# A nanobody against a Flavobacteriales SPASM domain protein

The target is a 4Fe4S-binding SPASM domain-containing protein from Flavobacteriales, possibly a single domain of the full protein.

Target sequence: MHTADENIKINYGSIEIVKIKDELKIPVSCGTVKLENMNSSRAFYNESTHCNSCLHKKISIDAEGNIRNCPSMPQSFGNIKDTTLEKALNHKDFKKYWNLTKDKIEVCKDCEFRYICTDCRAYTEKTHENEFGLDTSKPLKCGYSPYTGEWEEWSTNPLKQKAIKYYRMQELVKKN

Starting nanobody sequence: EVQLVESGGGLVQAGGSLRLSCVASGIDEMSDTYAWYRQPPGNERDWVATIYLELTLYADSVKGRFTVSRDNAKNTLYLQMNSLEPEDTATYYCWDLDRDIWGQGTLVTVSS

The predicted pose of the binder on its target:
């Protein structure tokens, strides 16, 4: 046991597995949309046109061994002490967001940055669902409007306050 | 026939160390997931550690003292047990989660 408090990333074929060492404190930083965080690489662009850039072919294992899509998403697909990776991947809900692109996300579908911008399904405005029950809402932590070209602080937006309360972020956003 | 055989158990004084081995035979390649369980005398099997590819997870009672590892070239799973306590006395089993196969166990006795 050394500095093993850091997250561990490994590749299993085309799937990225991330083991979380400690509970992360990322509700403010995770999923934040800023221009400096855009990824204009060819590989990211190609992925984003066909797949969900945040969730596609990714598995998260939390500190207690729970298998999730990402650390911030609440659904567990089992625990690695008694659930195989194959069983978790075959769960009917595990891949439900893998192919959800920003072309299907409210507001983002009209955004010029949609193929170079991550799509956080863990923190959304909680305003829209598609016919399959998938959350297609704009990312909560995005203050950009493609209709005006303006950037605003997402955390003070009156239209996002219900979602901020839902995720219990009121204290974190007040502090900064 | 696929079999798992544990070895390396024995009698050790408190504070001592042991290294258990679990050798898989009858396989072309190791599974992705293996676990160690232990059964203290008169009790149920308790989870000890899991190795999932290169990722490890440990029960709170053994964190910092036990290390699970694997050598795929030798088809062998290991459990390094340090700072042993009398409460670690148990029969230790390895489990191939993908094939759902258990070994026969190896007894570890930790004397005070």
């Amino acid at each position: 046991m050394h500095t093993a408090d850091e997250n561990i990333k490994i590749n299993y074929g085309s799937i990225e597995i991330v083991k979380i060492k400690d509970e992360l404190k990322i509700p403010v930083s995770c999923g934040t949309v800023k221009l400096e965080n855009m990824n204009s690489s060819r590989a990211f662009y190609n992925e984003s046109t066909h797949c969900n850039s945040c969730l596609h072919k990714k598995i998260s294992i939390d500190a207690e061994g729970n298998i999730r899509n990402c650390p911030s998403m609440p659904q567990s697909f089992g625990n690695i002490k008694d659930t195989t990776l194959e069983k978790a991947l075959n769960h009917k809900d595990f891949k439900k967001y893998w192919n959800l692109t920003k072309d299907k996300i409210e507001v983002c579908k009209d955004c010029e940055f949609r193929y170079i911008c991550t799509d956080c399904r863990a923190y959304t405005e909680k305003t829209h669902e598609n016919e399959f029950g998938l959350d297609t809402s704009k990312p909560l932590k995005c203050g950009y409007s493609p209709y005006t070209g303006e950037w605003e602080e997402w955390s003070t937006n009156p239209l996002k306050q219900k979602a901020i309360k839902y995720y219990r972020m009121q204290e974190l956003v007040k502090k900064n | 026939e696929v079999q798992l055989v544990e070895s390396g158990g024995g009698l050790v004084q408190a504070g001592g160390s042991l290294r258990l081995s679990c050798v898989a035979s009858g396989i072309d390649e190791m599974s992705d997931t293996y676990a160690w369980y232990r059964q203290p005398p008169g009790n149920e099997r308790d989870w000890v550690a899991t190795i999932y590819l290169e990722l490890t997870l440990y029960a709170d009672s053994v964190k910092g003292r036990f290390t699970v590892s694997r050598d795929n070239a030798k088809n062998t799973l290991y459990l390094q047990m340090n700072s042993l306590e009398p409460e670690d006395t148990a029969t230790y089993y390895c489990w191939d989660l993908d094939r759902d196969i258990w070994g026969q166990g190896t007894l570890v006795t930790v004397s005070s």

Numbering is sequential along each chain and follows no antibody scheme. One part of the target site is largely hydrophobic: strand residues Ile8, Ile10, Tyr12, Ile17 and Ile61, together with Leu85 from a helix. The other is more polar and includes the loop from Asn79 to Thr84.

In the starting nanobody, CDR2 lies over the hydrophobic patch, framework residues Trp47 and Thr50 meet target Lys81, and CDR3 residues Trp95 and Leu97 meet target Asp82. None of these nanobodies has been made or assayed; all structures and binding effects are predictions. Each variant is compared with the reference, meaning the best design so far.

## Leu57 to Pro

Changing Leu57 to Pro in CDR2 greatly reduces predicted binding. The leucine rests against target Glu64, Gly65 and Ile80, whereas the proline variant has no reliably modelled position on the target. Proline has a shorter reach and restricts the backbone, and either could be responsible. The starting design remains the reference.

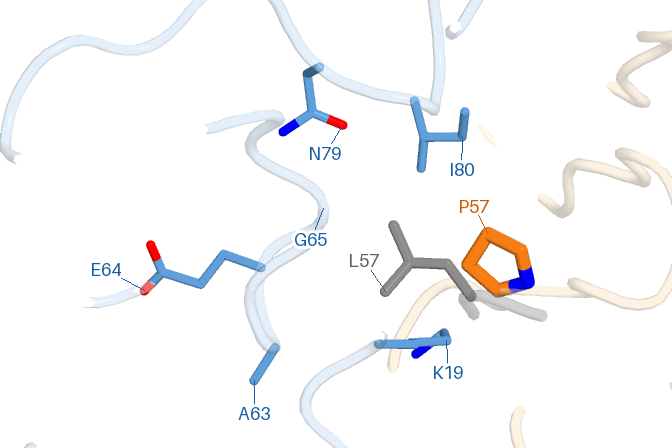
Leu57 to Pro, with the old side chain in gray, the new one in orange, and target residues including Glu64, Gly65 and Ile80 in blue. The close-ups each come from a single predicted structure, whose polar contacts are dashed; the text follows the consensus of the predictions, so the two can differ.

## Thr33 to Gln

With Thr33 to Gln in CDR1, the modelled interface improves. Threonine only grazes target Ile80, while glutamine hydrogen-bonds to the backbone of target Ile80 and Thr83. The longer side chain probably brings its amide within reach of loop backbone groups that threonine cannot use. This appears to outweigh the loss of packing between binder Leu53 and target Tyr12. The variant becomes the reference, and Gln33 is carried forward.

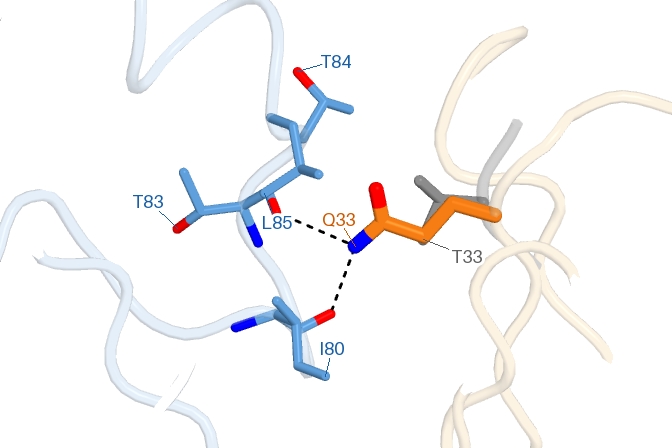
Thr33 to Gln, shown with target Ile80, Thr83, Thr84 and Leu85.

## Tyr52 to Asn

Predicted binding is reduced by the CDR2 substitution Tyr52 to Asn. In the current reference, the tyrosine sits against target Ile10, Ile17 and Leu85, but asparagine keeps only a marginal contact with Leu85. A small polar amide is likely a poor partner for these aliphatic side chains. Binder Thr50 gains a hydrogen bond to the backbone of target Lys81, apparently too little to compensate, and Tyr52 stays.

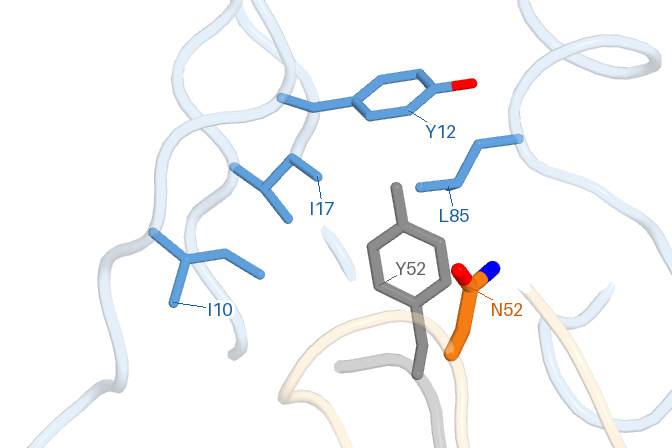
Tyr52 to Asn, shown with target Ile10, Tyr12, Ile17 and Leu85.

## Thr50 to Arg

The framework substitution Thr50 to Arg makes the modelled interface deteriorate sharply. Threonine lies against target Lys81; with arginine, no dependable binding arrangement emerges. A long, positively charged side chain may crowd the loop, repel the lysine, or both. The reference keeps threonine.

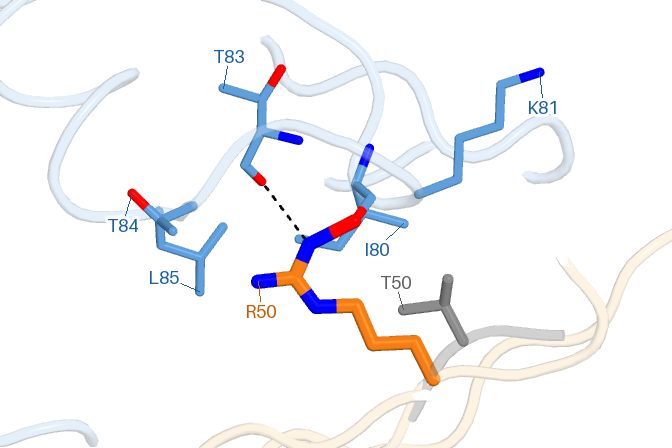
Thr50 to Arg, with target residues including Ile80, Lys81 and Thr83.

## Leu55 to Pro

Leu55 to Pro, in CDR2, brings a large reduction in predicted binding and is discarded. Leucine contacts target Ile8, Ile10 and Lys19, a good chemical match because even lysine offers a stretch of hydrocarbon. The proline variant cannot be placed with confidence, so lost hydrophobic packing and a distorted CDR2 are both possible explanations.

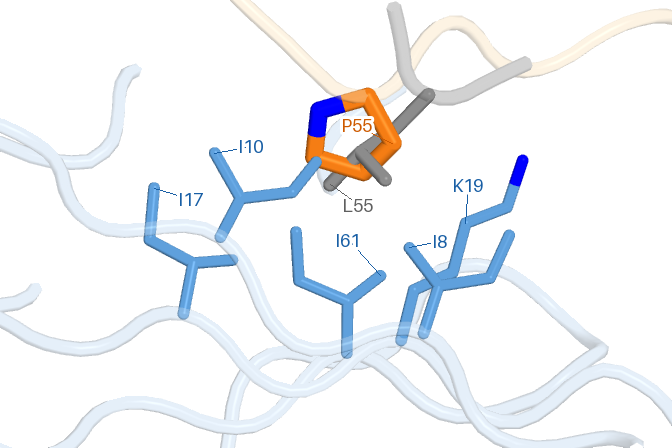
Leu55 to Pro, with target residues including Ile8, Ile10 and Lys19.

## Asp98 to Ser

After Asp98 to Ser in CDR3, predicted binding is essentially unchanged. Both side chains merely brush target Thr84, which suggests that this position is peripheral and that its negative charge contributes little. The substitution is not adopted.

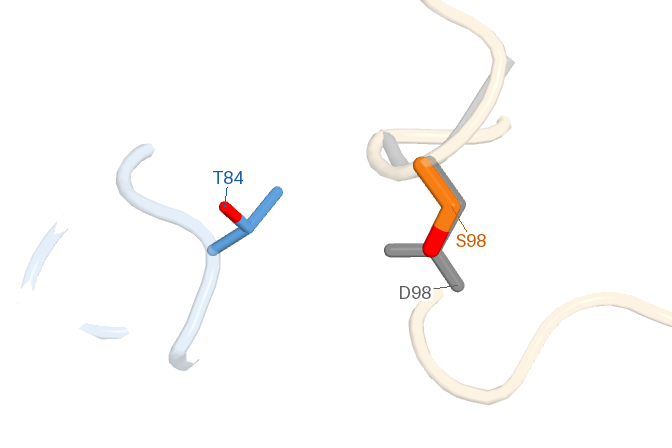
Asp98 to Ser, shown with target Thr84.

## Thr50 to Tyr

Predicted binding falls steeply on changing framework Thr50 to Tyr. The reference has threonine against target Lys81, but the variant yields no trustworthy model of the complex. Tyrosine is uncharged, so bulk alone may be enough to disrupt this part of the interface. Thr50 is retained.

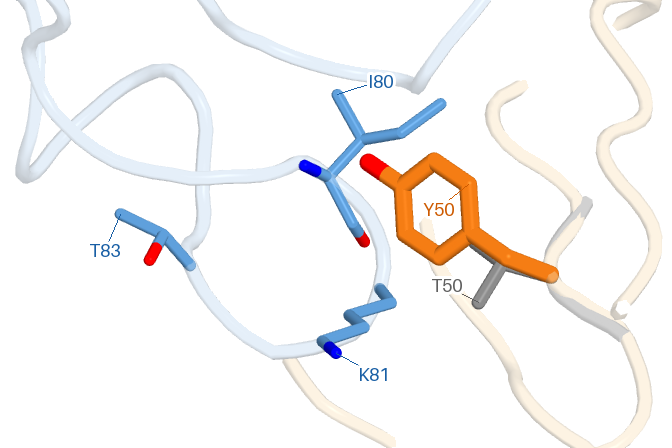
Thr50 to Tyr, with the variant laid onto the reference pose beside target Ile80, Lys81 and Thr83.

## Thr50 to Ile

Thr50 to Ile, at the same framework position, reduces predicted binding, though less severely than arginine or tyrosine. Isoleucine keeps the contact with target Lys81 and adds Ile80, while binder Leu57 loses its contact with target Gly65. Being branched at the beta carbon like threonine, isoleucine may fit approximately yet still displace a neighbour. A local gain in packing need not help the whole interface, and the reference stands.

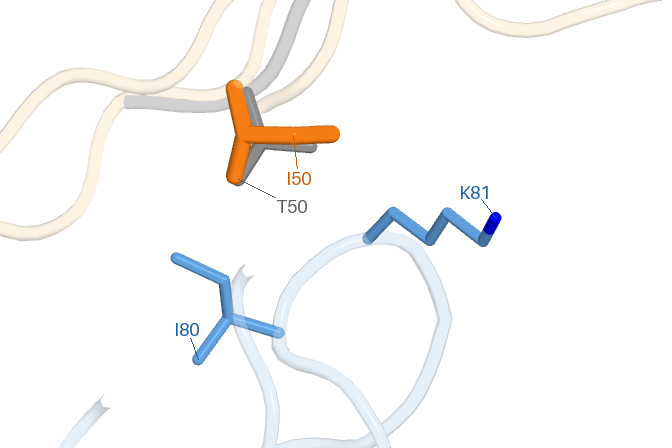
Thr50 to Ile, shown with target Ile80 and Lys81.

## Leu57 to His

The modelled interface deteriorates greatly with Leu57 to His in CDR2. Leucine fits against target Glu64, Gly65 and Ile80, whereas the histidine variant's placement is too uncertain to assign contacts. Histidine lacks proline's backbone restriction, so the two results together suggest that leucine's shape and aliphatic character matter here. Leu57 is kept.

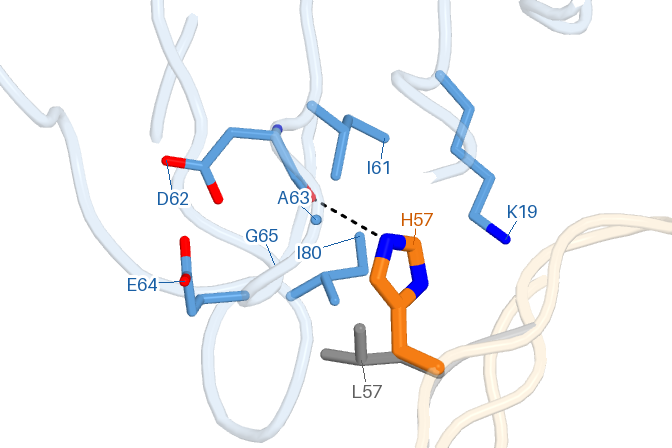
Leu57 to His, with target residues including Glu64, Gly65 and Ile80.

## Tyr52 to Pro

Changing Tyr52 to Pro in CDR2 strongly reduces predicted binding. The ring's packing against target Ile10, Ile17 and Leu85 gives way to a complex with no well-defined arrangement. Proline is nonpolar, but it removes a backbone hydrogen-bond donor and may bend CDR2 out of shape. The variant is set aside.

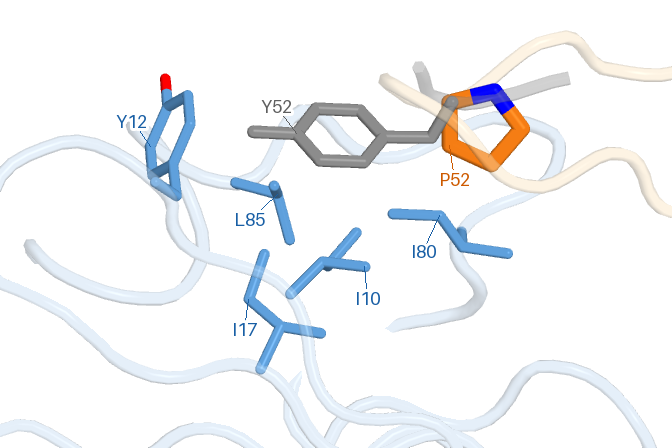
Tyr52 to Pro, with target residues including Ile10, Ile17 and Leu85.

## Glu54 to Gln

Glu54 to Gln, in CDR2, leaves predicted binding about the same. Glutamate leans on target Ile10, and glutamine touches it only lightly. The substitution removes a charge while preserving size, so neither the charge nor the closeness of this contact seems important. The reference retains Glu54.

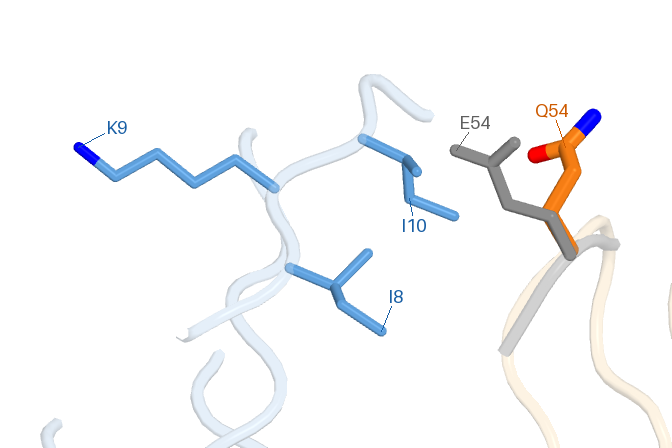
Glu54 to Gln, shown with target Ile8, Lys9 and Ile10.

## Leu97 to Gln

A large deterioration of the modelled interface follows Leu97 to Gln in CDR3. Leucine lies against target Asp82, and the glutamine variant finds no convincing position on the target. That contact alone does not explain so large an effect, although leucine may also help shape CDR3. Leu97 stays.

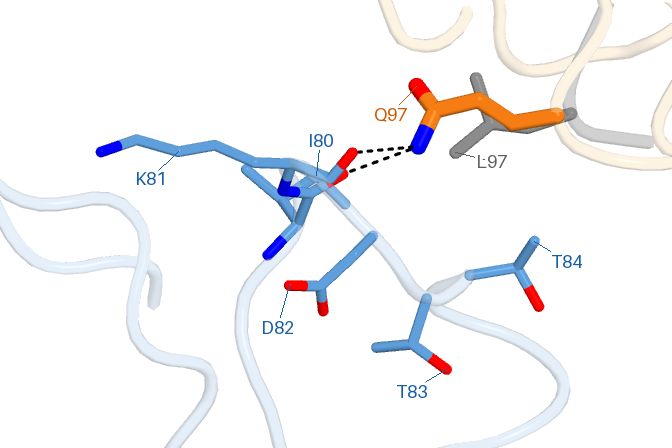
Leu97 to Gln, with target residues including Lys81, Asp82 and Thr83.

## Thr50 to Gln

With Thr50 to Gln in the framework, predicted binding is greatly reduced, and the variant is dropped. Threonine's contact with target Lys81 has no counterpart that can be modelled reliably. Glutamine is neutral and polar, like threonine, so polarity is evidently insufficient. Arginine, tyrosine, isoleucine and glutamine are all larger than threonine, making limited space a plausible common cause.

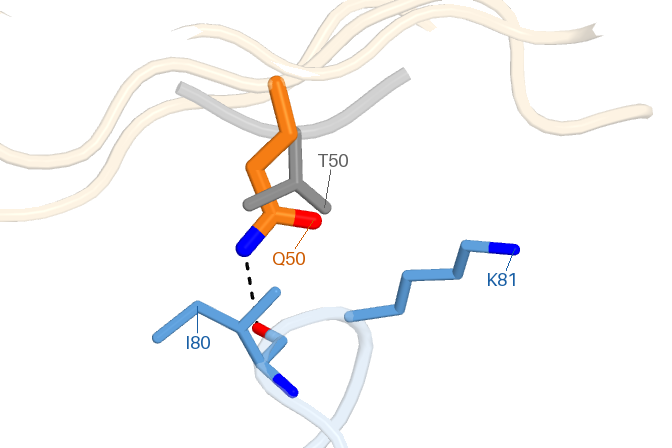
Thr50 to Gln, shown with target Ile80 and Lys81.

## Leu55 to Trp

Predicted binding is effectively unchanged by Leu55 to Trp in CDR2. Tryptophan preserves leucine's contacts with target Ile8, Ile10 and Lys19 and extends to Ile17 and Ile61. Meanwhile, binder Glu54 loses its packing against target Ile10, as does binder Leu57 against target Gly65. The patch seems to accept a large ring, with gains and losses roughly cancelling. The reference keeps Leu55.

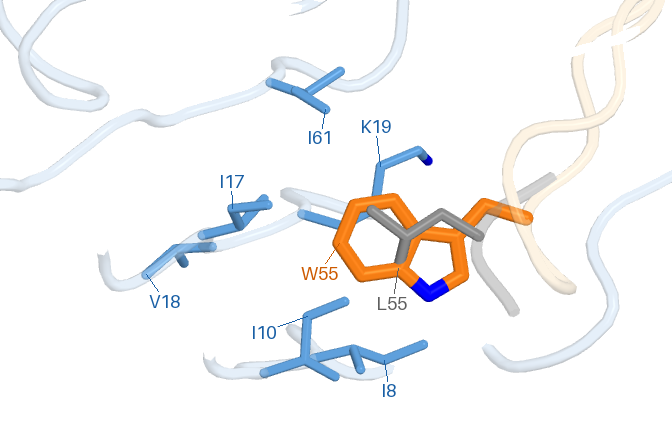
Leu55 to Trp, with target residues including Ile8, Ile10, Ile17, Lys19 and Ile61.

## Tyr52 to Leu

Changing Tyr52 to Leu in CDR2 improves the modelled interface, and this variant becomes the reference. Tyrosine contacts target Ile10, Ile17 and Leu85, whereas leucine packs against Leu85 alone, so the contacts do not readily explain the gain. One inference is that a compact hydrophobic side chain seats more easily here. This fits the other variants at this position: asparagine is similar in size but polar, and proline constrains the backbone.

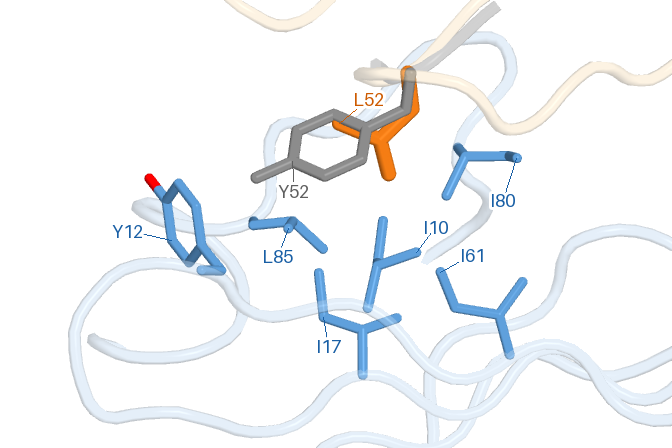
Tyr52 to Leu, with target residues including Ile10, Ile17 and Leu85.

## The final design

The best design overall combines Thr33 to Gln with Tyr52 to Leu. Its predicted binding is greatly improved over the starting nanobody, although confidence in the modelled interface is moderate.

Final nanobody sequence: EVQLVESGGGLVQAGGSLRLSCVASGIDEMSDQYAWYRQPPGNERDWVATILLELTLYADSVKGRFTVSRDNAKNTLYLQMNSLEPEDTATYYCWDLDRDIWGQGTLVTVSS

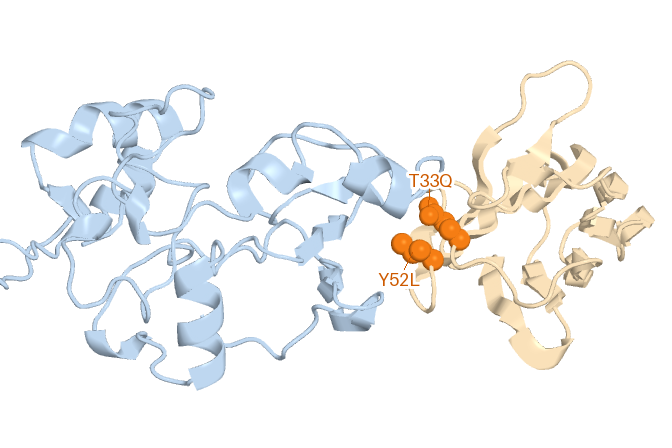
The whole final complex, with the target in pale blue, the binder in pale orange, and the substituted side chains Gln33 and Leu52 as orange spheres.

## What this target wants from a binder

The predictions favor hydrophobic side chains across CDR2. Binder Leu52 meets target Leu85, binder Leu53 meets target Ile10, and binder Leu55 covers target Ile8, Ile10 and Lys19. Binder Leu57 lies against target Glu64, Gly65 and Ile80. Among the residues tried, leucine is preferred at positions 52 and 57, while position 55 also accepts tryptophan without a clear benefit.

Along the target loop, the predictions favor backbone hydrogen bonds and a close fit. Binder Gln33 supplies an amide that reaches the backbone of target Ile80 and Thr83, the small Thr50 fits beside target Ile80 and Lys81, and the nonpolar Leu97 rests on target Asp82. In the final model, binder Tyr37 also hydrogen-bonds to the backbone of target Lys81, and binder Trp47 and Trp95 contact target Lys81 and Asp82 respectively, though no variant tests their contributions.

The predictions argue against proline at binder positions 52, 55 and 57, against larger side chains at 50, and against the polar replacements asparagine at 52, histidine at 57 and glutamine at 97. The negative charge at either 54 or 98 appears dispensable.